The binder covers a patch of helices and loops on a bacterial ATP-binding protein, where exposed aromatic side chains and stretches of backbone lie among charged residues. It is a 64-residue minibinder that lays two helices across this surface.

Target sequence: MLNFKKKISLTSLDEEQNIISKKISELKPVKGFSQFVLYAISELFANINEHSKAKNAFIELKIDKEKCLIKISDDGKGLRKSYNQNKIYPKDDFSAIEFALSGLSTKNFRERGFGLYSVKKLALALGGEMVIESGKAKATIQKENIKFNHLKKDIKGLSITLKTNVREINFYKHME

Starting binder: SEERARTRAEAILTAEQIVNHEKILKRLLDQGLGDKRNRDSIPPIAKQIIEASEALIDYLRALQ

The predicted pose of the binder on its target:
Amino acid sequence: MLNFKKKISLTSLDEEQNIISKKISELKPVKGFSQFVLYAISELFANINEHSKAKNAFIELKIDKEKCLIKISDDGKGLRKSYNQNKIYPKDDFSAIEFALSGLSTKNFRERGFGLYSVKKLALALGGEMVIESGKAKATIQKENIKFNHLKKDIKGLSITLKTNVREINFYKHME
Amino acid sequence: SEERARTRAEAILTAEQIVNHEKILKRLLDQGLGDKRNRDSIPPIAKQIIEASEALIDYLRALQ
């Protein structure tokens, strides 16, 4: 069982990712599941690094025998402004989330892996859900359905929450 | 091998992302070129499609 919450300075993000990776490997979860968790954290931390001006990241990990919660957020610009920096102009925060879910990069295509698209696919393959919050918009993705809600108060930055079952997974086969 | 399985998965994800990006591009075109936000967004999205296609070729060559 892992129950871990931390505020991380962006200058320490790589070091903290290494510490978190060691904690996850010590859990010895079912086959392939630790690879999923490490991949998701790597992709989500890479998204934070792509947000200029974020000073802090926030991570919550709750992993037991049956369930996994990964929440990663930052205090940066959020999705819409990040797209605008690359001259991509979604109409609103909801459209910015749709662009992110399609895998469209806020920078050049080759800056980091496959972004939120691959993380979404894996979370759904594990019978889970993904929640994205940025600006005024919240999206909940479950069983390939997307539900949008308007946040009562804007959030700063980007918040990603993954809730999954703890199951065996052939990481590369489920990305096919 | 694990490296080959990874490369194959990356190629498939890249191909799926190309399709997703083309759907966004088509939606912006369908919404009309009178909208400046749509016009300005099309070139950088098209560039990502081109770059993803080039990456796909590299993955496929690595699988040979």

All structures and binding effects here are computed, and only experiments could confirm them. Each round makes replacements in the parent, the best design so far, and is compared with it.

## Round 1: N20→Y

With N20→Y, predicted affinity falls far behind the parent's. In the binder's first helix, N20 rests against target S102 and hydrogen-bonds to its backbone. The variant yields no reliable bound structure, so we can only infer that tyrosine is too bulky to take over this role.

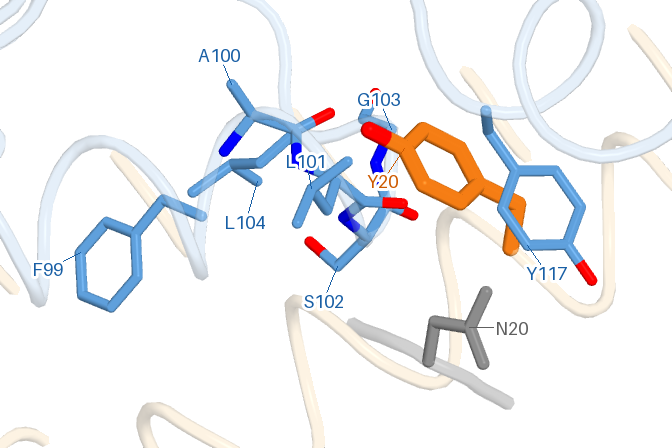
N20→Y overlaid on the parent's pose near target S102, G103 and L104, with the old side chain gray, the new one orange and target residues blue. Here and below, any dashes link polar atoms that lie close in one sampled model; a bond that most other predictions lack is treated as absent in the text.

## Round 2: P44→V

P44→V seems to help predicted binding, and the variant becomes the parent. In the second helix, proline touches target I88, while valine reaches K87 as well. That reach, or relief of proline's strain on the helix, may outweigh some packing lost by binder I45 and Q48.

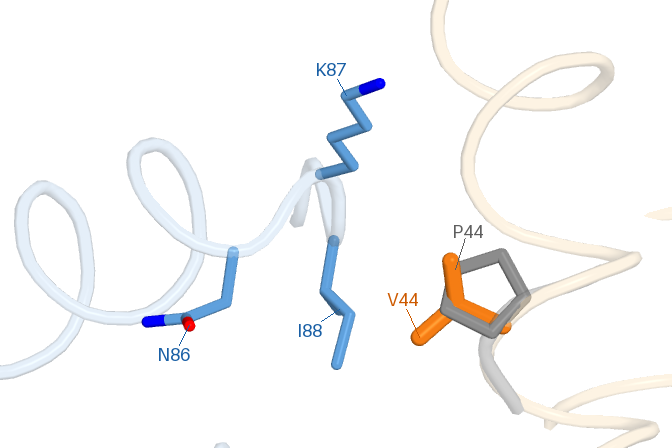
P44→V beside target K87 and I88.

## Round 3: V44→L, A52→P

Together, V44→L and A52→P likely tie with the parent in predicted binding, and neither is kept. Leucine still meets target K87 and I88, and proline still meets target F109. Contacts shift elsewhere, but the larger side chain at 44 finds no new partner.

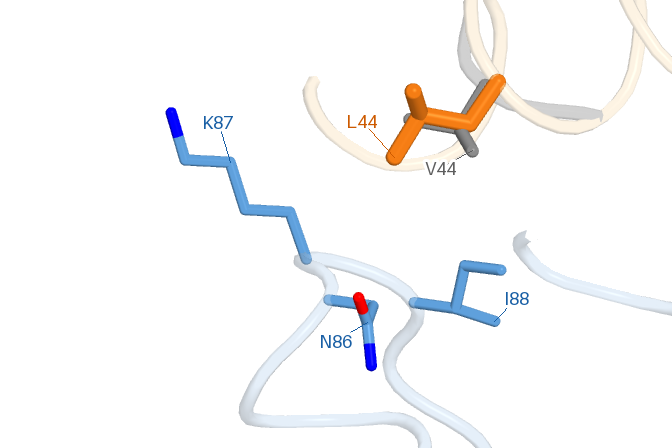
V44→L beside target K87 and I88.

## Round 4: H21→F, Q31→E

The variant with H21→F and Q31→E is predicted to bind better, and both are carried forward. F21 gives up histidine's hydrogen bond to the backbone of target L104, but keeps its packing on G103 and L104 and adds F109. E31 turns a glancing contact with target K91 into a salt bridge. Either the greasier ring or the charge pair could be responsible.

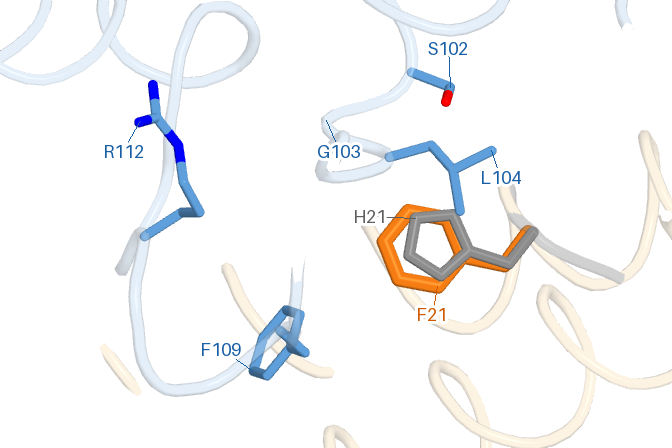
H21→F near target G103, L104 and F109.

## Round 5: R8→K, Q17→T, N20→V

With R8→K, Q17→T and N20→V, computed affinity comes out behind, so the parent stays. K8 loses arginine's salt bridge to target E176, while T17 maintains contact with target Y117. V20 touches target S102, but its side chain cannot hydrogen-bond to the backbone. The lost polar links are plausible causes.

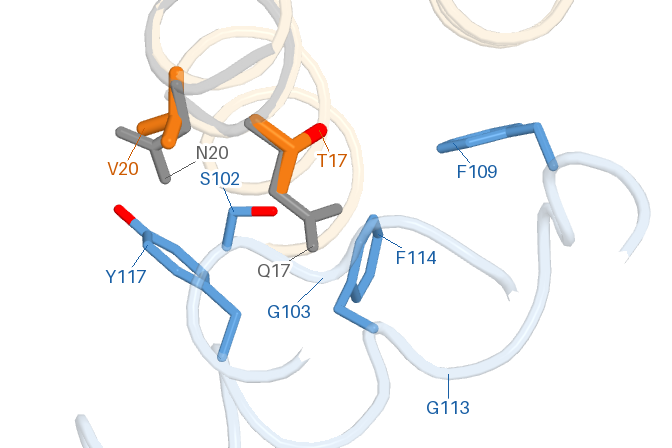
Q17→T and N20→V near target S102, F114 and Y117.

## Round 6: E16→L, N20→F, R27→L

Combining E16→L, N20→F and R27→L seems to hurt predicted binding badly, and all are dropped. They remove groups that hydrogen-bond to target Y117 and S102 and pair with target K121 and E98. No trustworthy pose emerges, though the ring at 20 recalls round 1 and could be enough to explain the loss.

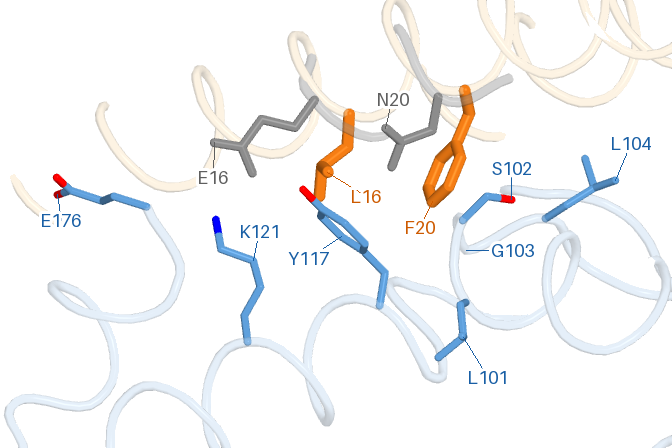
E16→L and N20→F overlaid on the parent's pose near target S102, Y117 and K121.

## Round 7: F21→L, E31→P

The pair F21→L and E31→P likely loses by a wide margin in predicted binding, leaving the parent in place. L21 retains target L104 but lets go of G103 and F109. P31 loses the salt bridge to target K91 and may distort the first helix. Contacts also rearrange along both helices, suggesting a shifted fit.

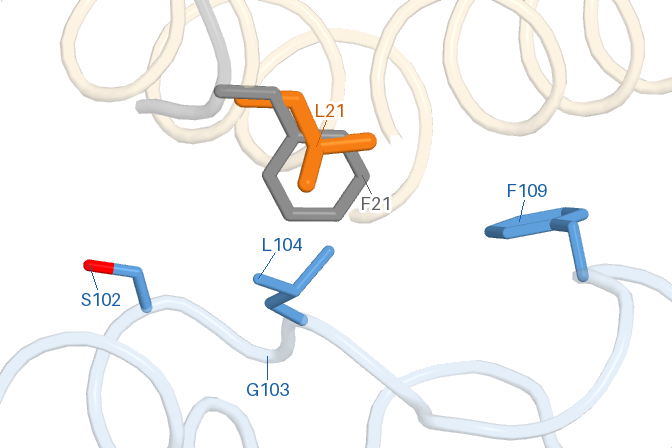
F21→L near target G103, L104 and F109.

## Round 8: Q17→M, E22→T, Q48→K

The variant with Q17→M, E22→T and Q48→K is predicted to bind better and becomes the parent. Where Q17 touches target Y117, the flexible, nonpolar M17 also reaches G103, F109 and F114. Position 22 has no lasting contact either way. K48 keeps target L104 and the K107 backbone but releases S105 and F109. Meanwhile, binder E51 gains a hydrogen bond to target N108, and F21 leaves F109. Methionine's fit among the rings is an appealing explanation, but it is not tested alone.

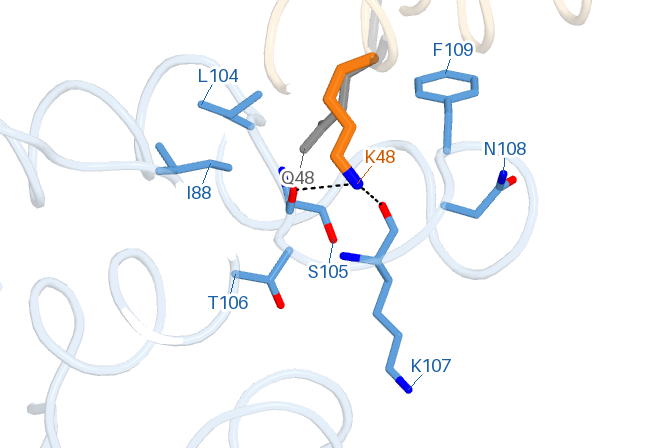
Q48→K beside target L104, S105, K107 and N108.

## Round 9: L13→I

With L13→I, predicted affinity comes out even, and leucine stays. Isoleucine holds on to target F114, Y117 and M175 while losing S118 and K121, suggesting that the hydrophobic partners matter most here.

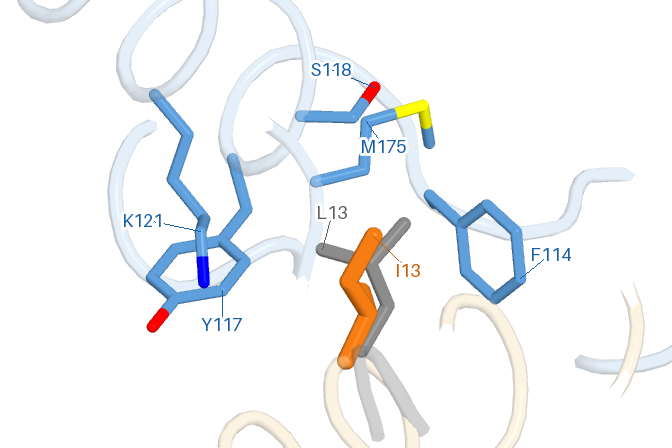
L13→I among target F114, Y117, S118, K121 and M175.

## Round 10: I24→L, D35→Y, A52→S

Taken together, I24→L, D35→Y and A52→S seem not to matter for predicted binding and are set aside. L24 and S52 preserve contact with target F99 and F109, respectively, while loop position 35 stays unengaged. Binder E31's salt bridge disappears, but so does a potentially repulsive approach of binder R37 to target R80.

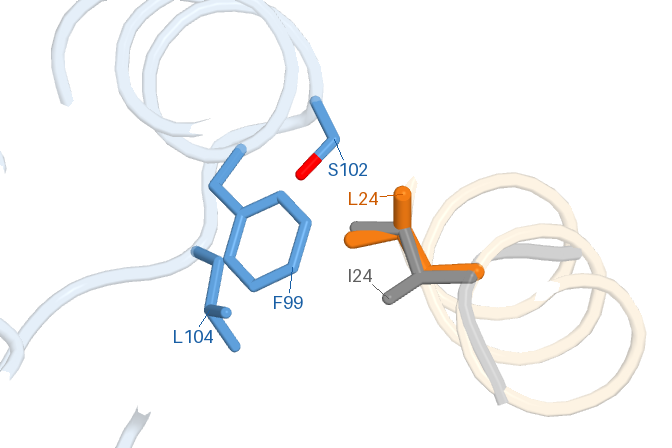
I24→L beside target F99.

## Round 11: E16→R

E16→R likely ties in modelled binding, so glutamate remains. Arginine gives up the hydrogen bond to target Y117 and puts a positive charge near target K121, the former salt-bridge partner. It still lies against Y117 and now reaches target E176, which may compensate.

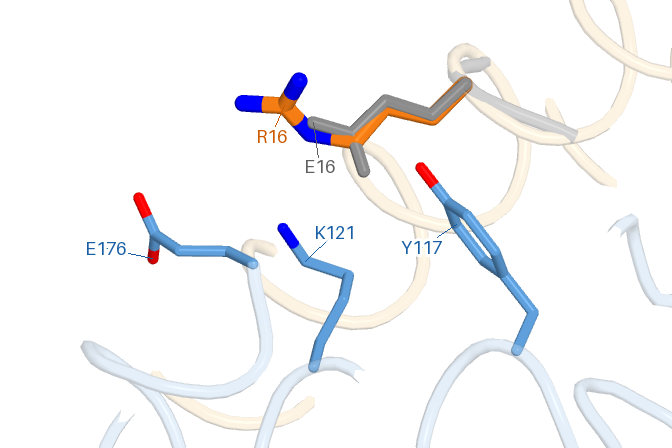
E16→R near target Y117, K121 and E176.

## Round 12: M17→L, I24→K, S41→D

The variant with M17→L, I24→K and S41→D is predicted to bind far worse and is discarded. L17 keeps the aromatic contacts but misses target G103. K24 brings a charge to hydrophobic target F99. D41 retains the hydrogen bond to the backbone of target Y89 and presses against I88 and Y89, while binder V44 loses target K87. Placing charges against nonpolar surface may be the cost.

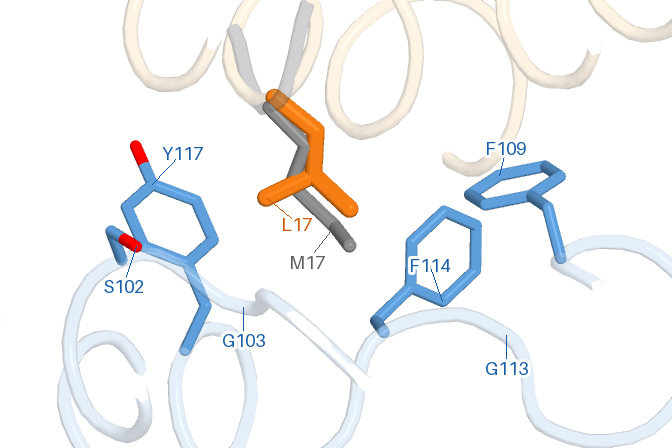
M17→L near target G103, F109, F114 and Y117.

## Round 13: A55→M

With A55→M, computed affinity is level with the parent's, and alanine stays. Both touch target F109, and methionine extends to R110. The extra contact brings no evident benefit.

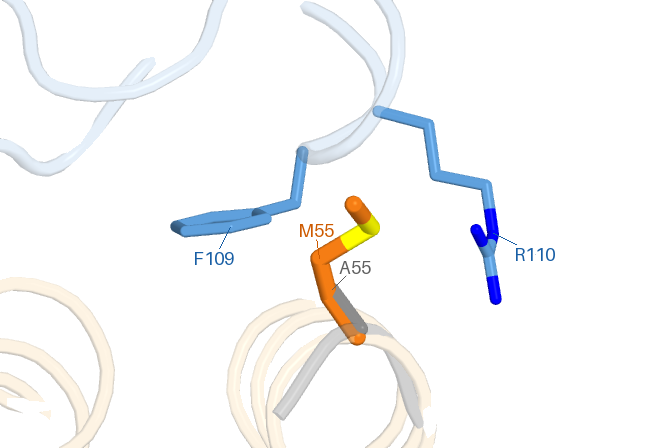
A55→M beside target F109 and R110.

## Round 14: E31→Q, D35→S

E31→Q with D35→S seems to make no real difference to predicted binding, and the parent stands. Q31 only grazes target K91, and position 35 still has no stable partner. The salt bridge thus looks dispensable, which points toward F21 as the likelier contributor in round 4.

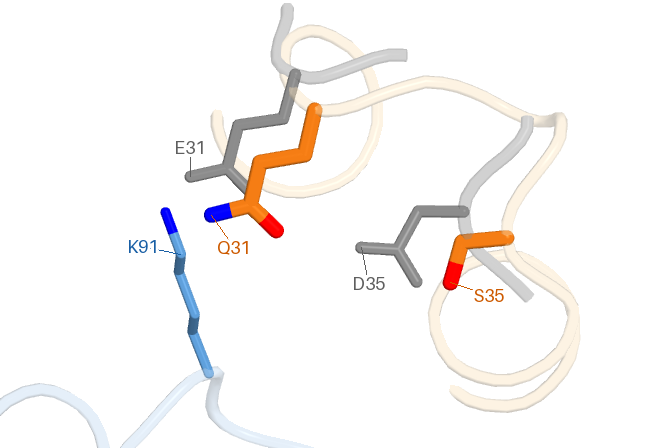
E31→Q and D35→S, with target K91.

## Round 15: A5→R, S41→D, E51→S

The combination of A5→R, S41→D and E51→S likely loses in predicted binding and is not kept. Like alanine, R5 only skims the target. D41 again presses against target I88 and Y89 as binder V44 loses K87. S51 forfeits glutamate's hydrogen bonds to target N108 and the F109 backbone. The changes at 41 and 51 are both reasonable suspects.

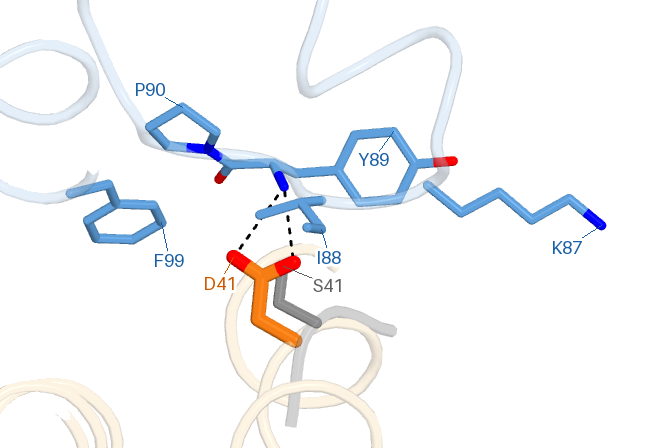
S41→D near target K87, I88 and Y89.

## Round 16: R8→I, N20→Q, S41→W

The variant with R8→I, N20→Q and S41→W is expected to bind worse, so none is adopted. I8 loses the salt bridge to target E176. Q20, though still an amide, misses the hydrogen bond to the backbone of target S102. W41 spreads over target I88, Y89, F99 and L104 but gives up serine's hydrogen bond. The added packing apparently cannot offset these losses.

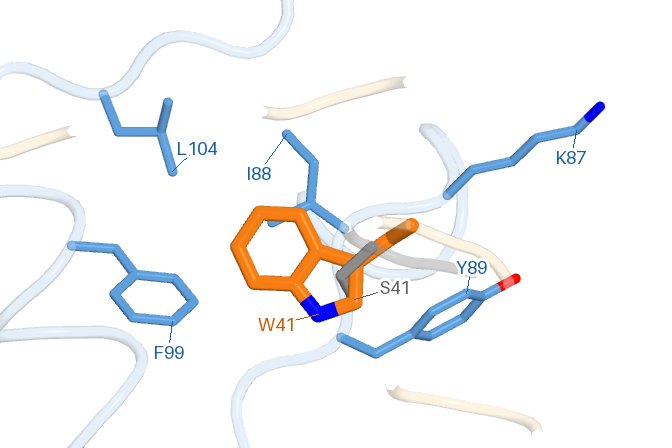
S41→W among target I88, Y89, F99 and L104.

## Round 17: R6→A

With R6→A, predicted affinity comes out even, and the parent is retained. Alanine still touches target Y172, so arginine's long, charged side chain appears unnecessary for that contact.

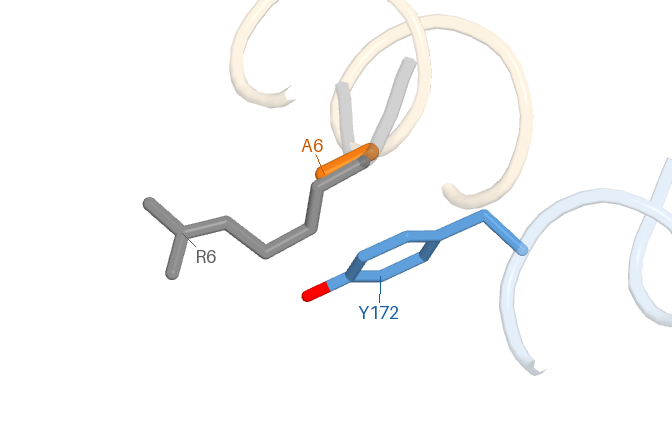
R6→A beside target Y172.

## What the predictions favor

The best design overall comes from round 8 and carries Q17→M, H21→F, E22→T, Q31→E, P44→V and Q48→K. Its interface is modelled with confidence, and it is predicted to bind far better than the starting binder.

Final binder: SEERARTRAEAILTAEMIVNFTKILKRLLDEGLGDKRNRDSIPVIAKKIIEASEALIDYLRALQ

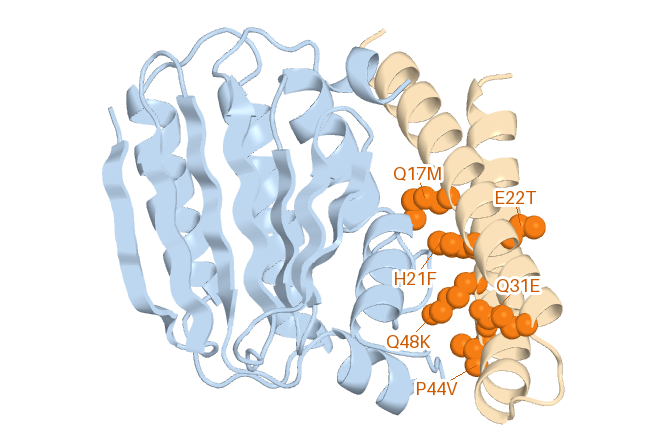
The final complex, with the target pale blue, the binder pale orange and side chains that differ from the start as orange spheres.

The predictions favor nonpolar side chains at the heart of the interface: leucine or isoleucine at binder 13 and methionine at 17 against target F114 and Y117, phenylalanine at 21 against G103 and L104, and an aliphatic residue at 24 against F99. At binder 44, valine suits target K87 and I88 better than proline does.

They also favor closely fitted polar groups, above all binder N20 at the backbone of target S102. Binder S41 at target Y89, E51 at N108 and F109, and R8 at E176 look worth keeping, although these are only ever changed alongside other positions. Binder positions 6, 16, 35, 52 and 55 tolerate some variation, and the salt bridge from 31 appears optional.

The clearest thing to avoid is an aromatic ring at binder 20. Evidence from combined replacements also argues against lysine at 24, aspartate or tryptophan at 41, and leucine at 21 paired with proline at 31.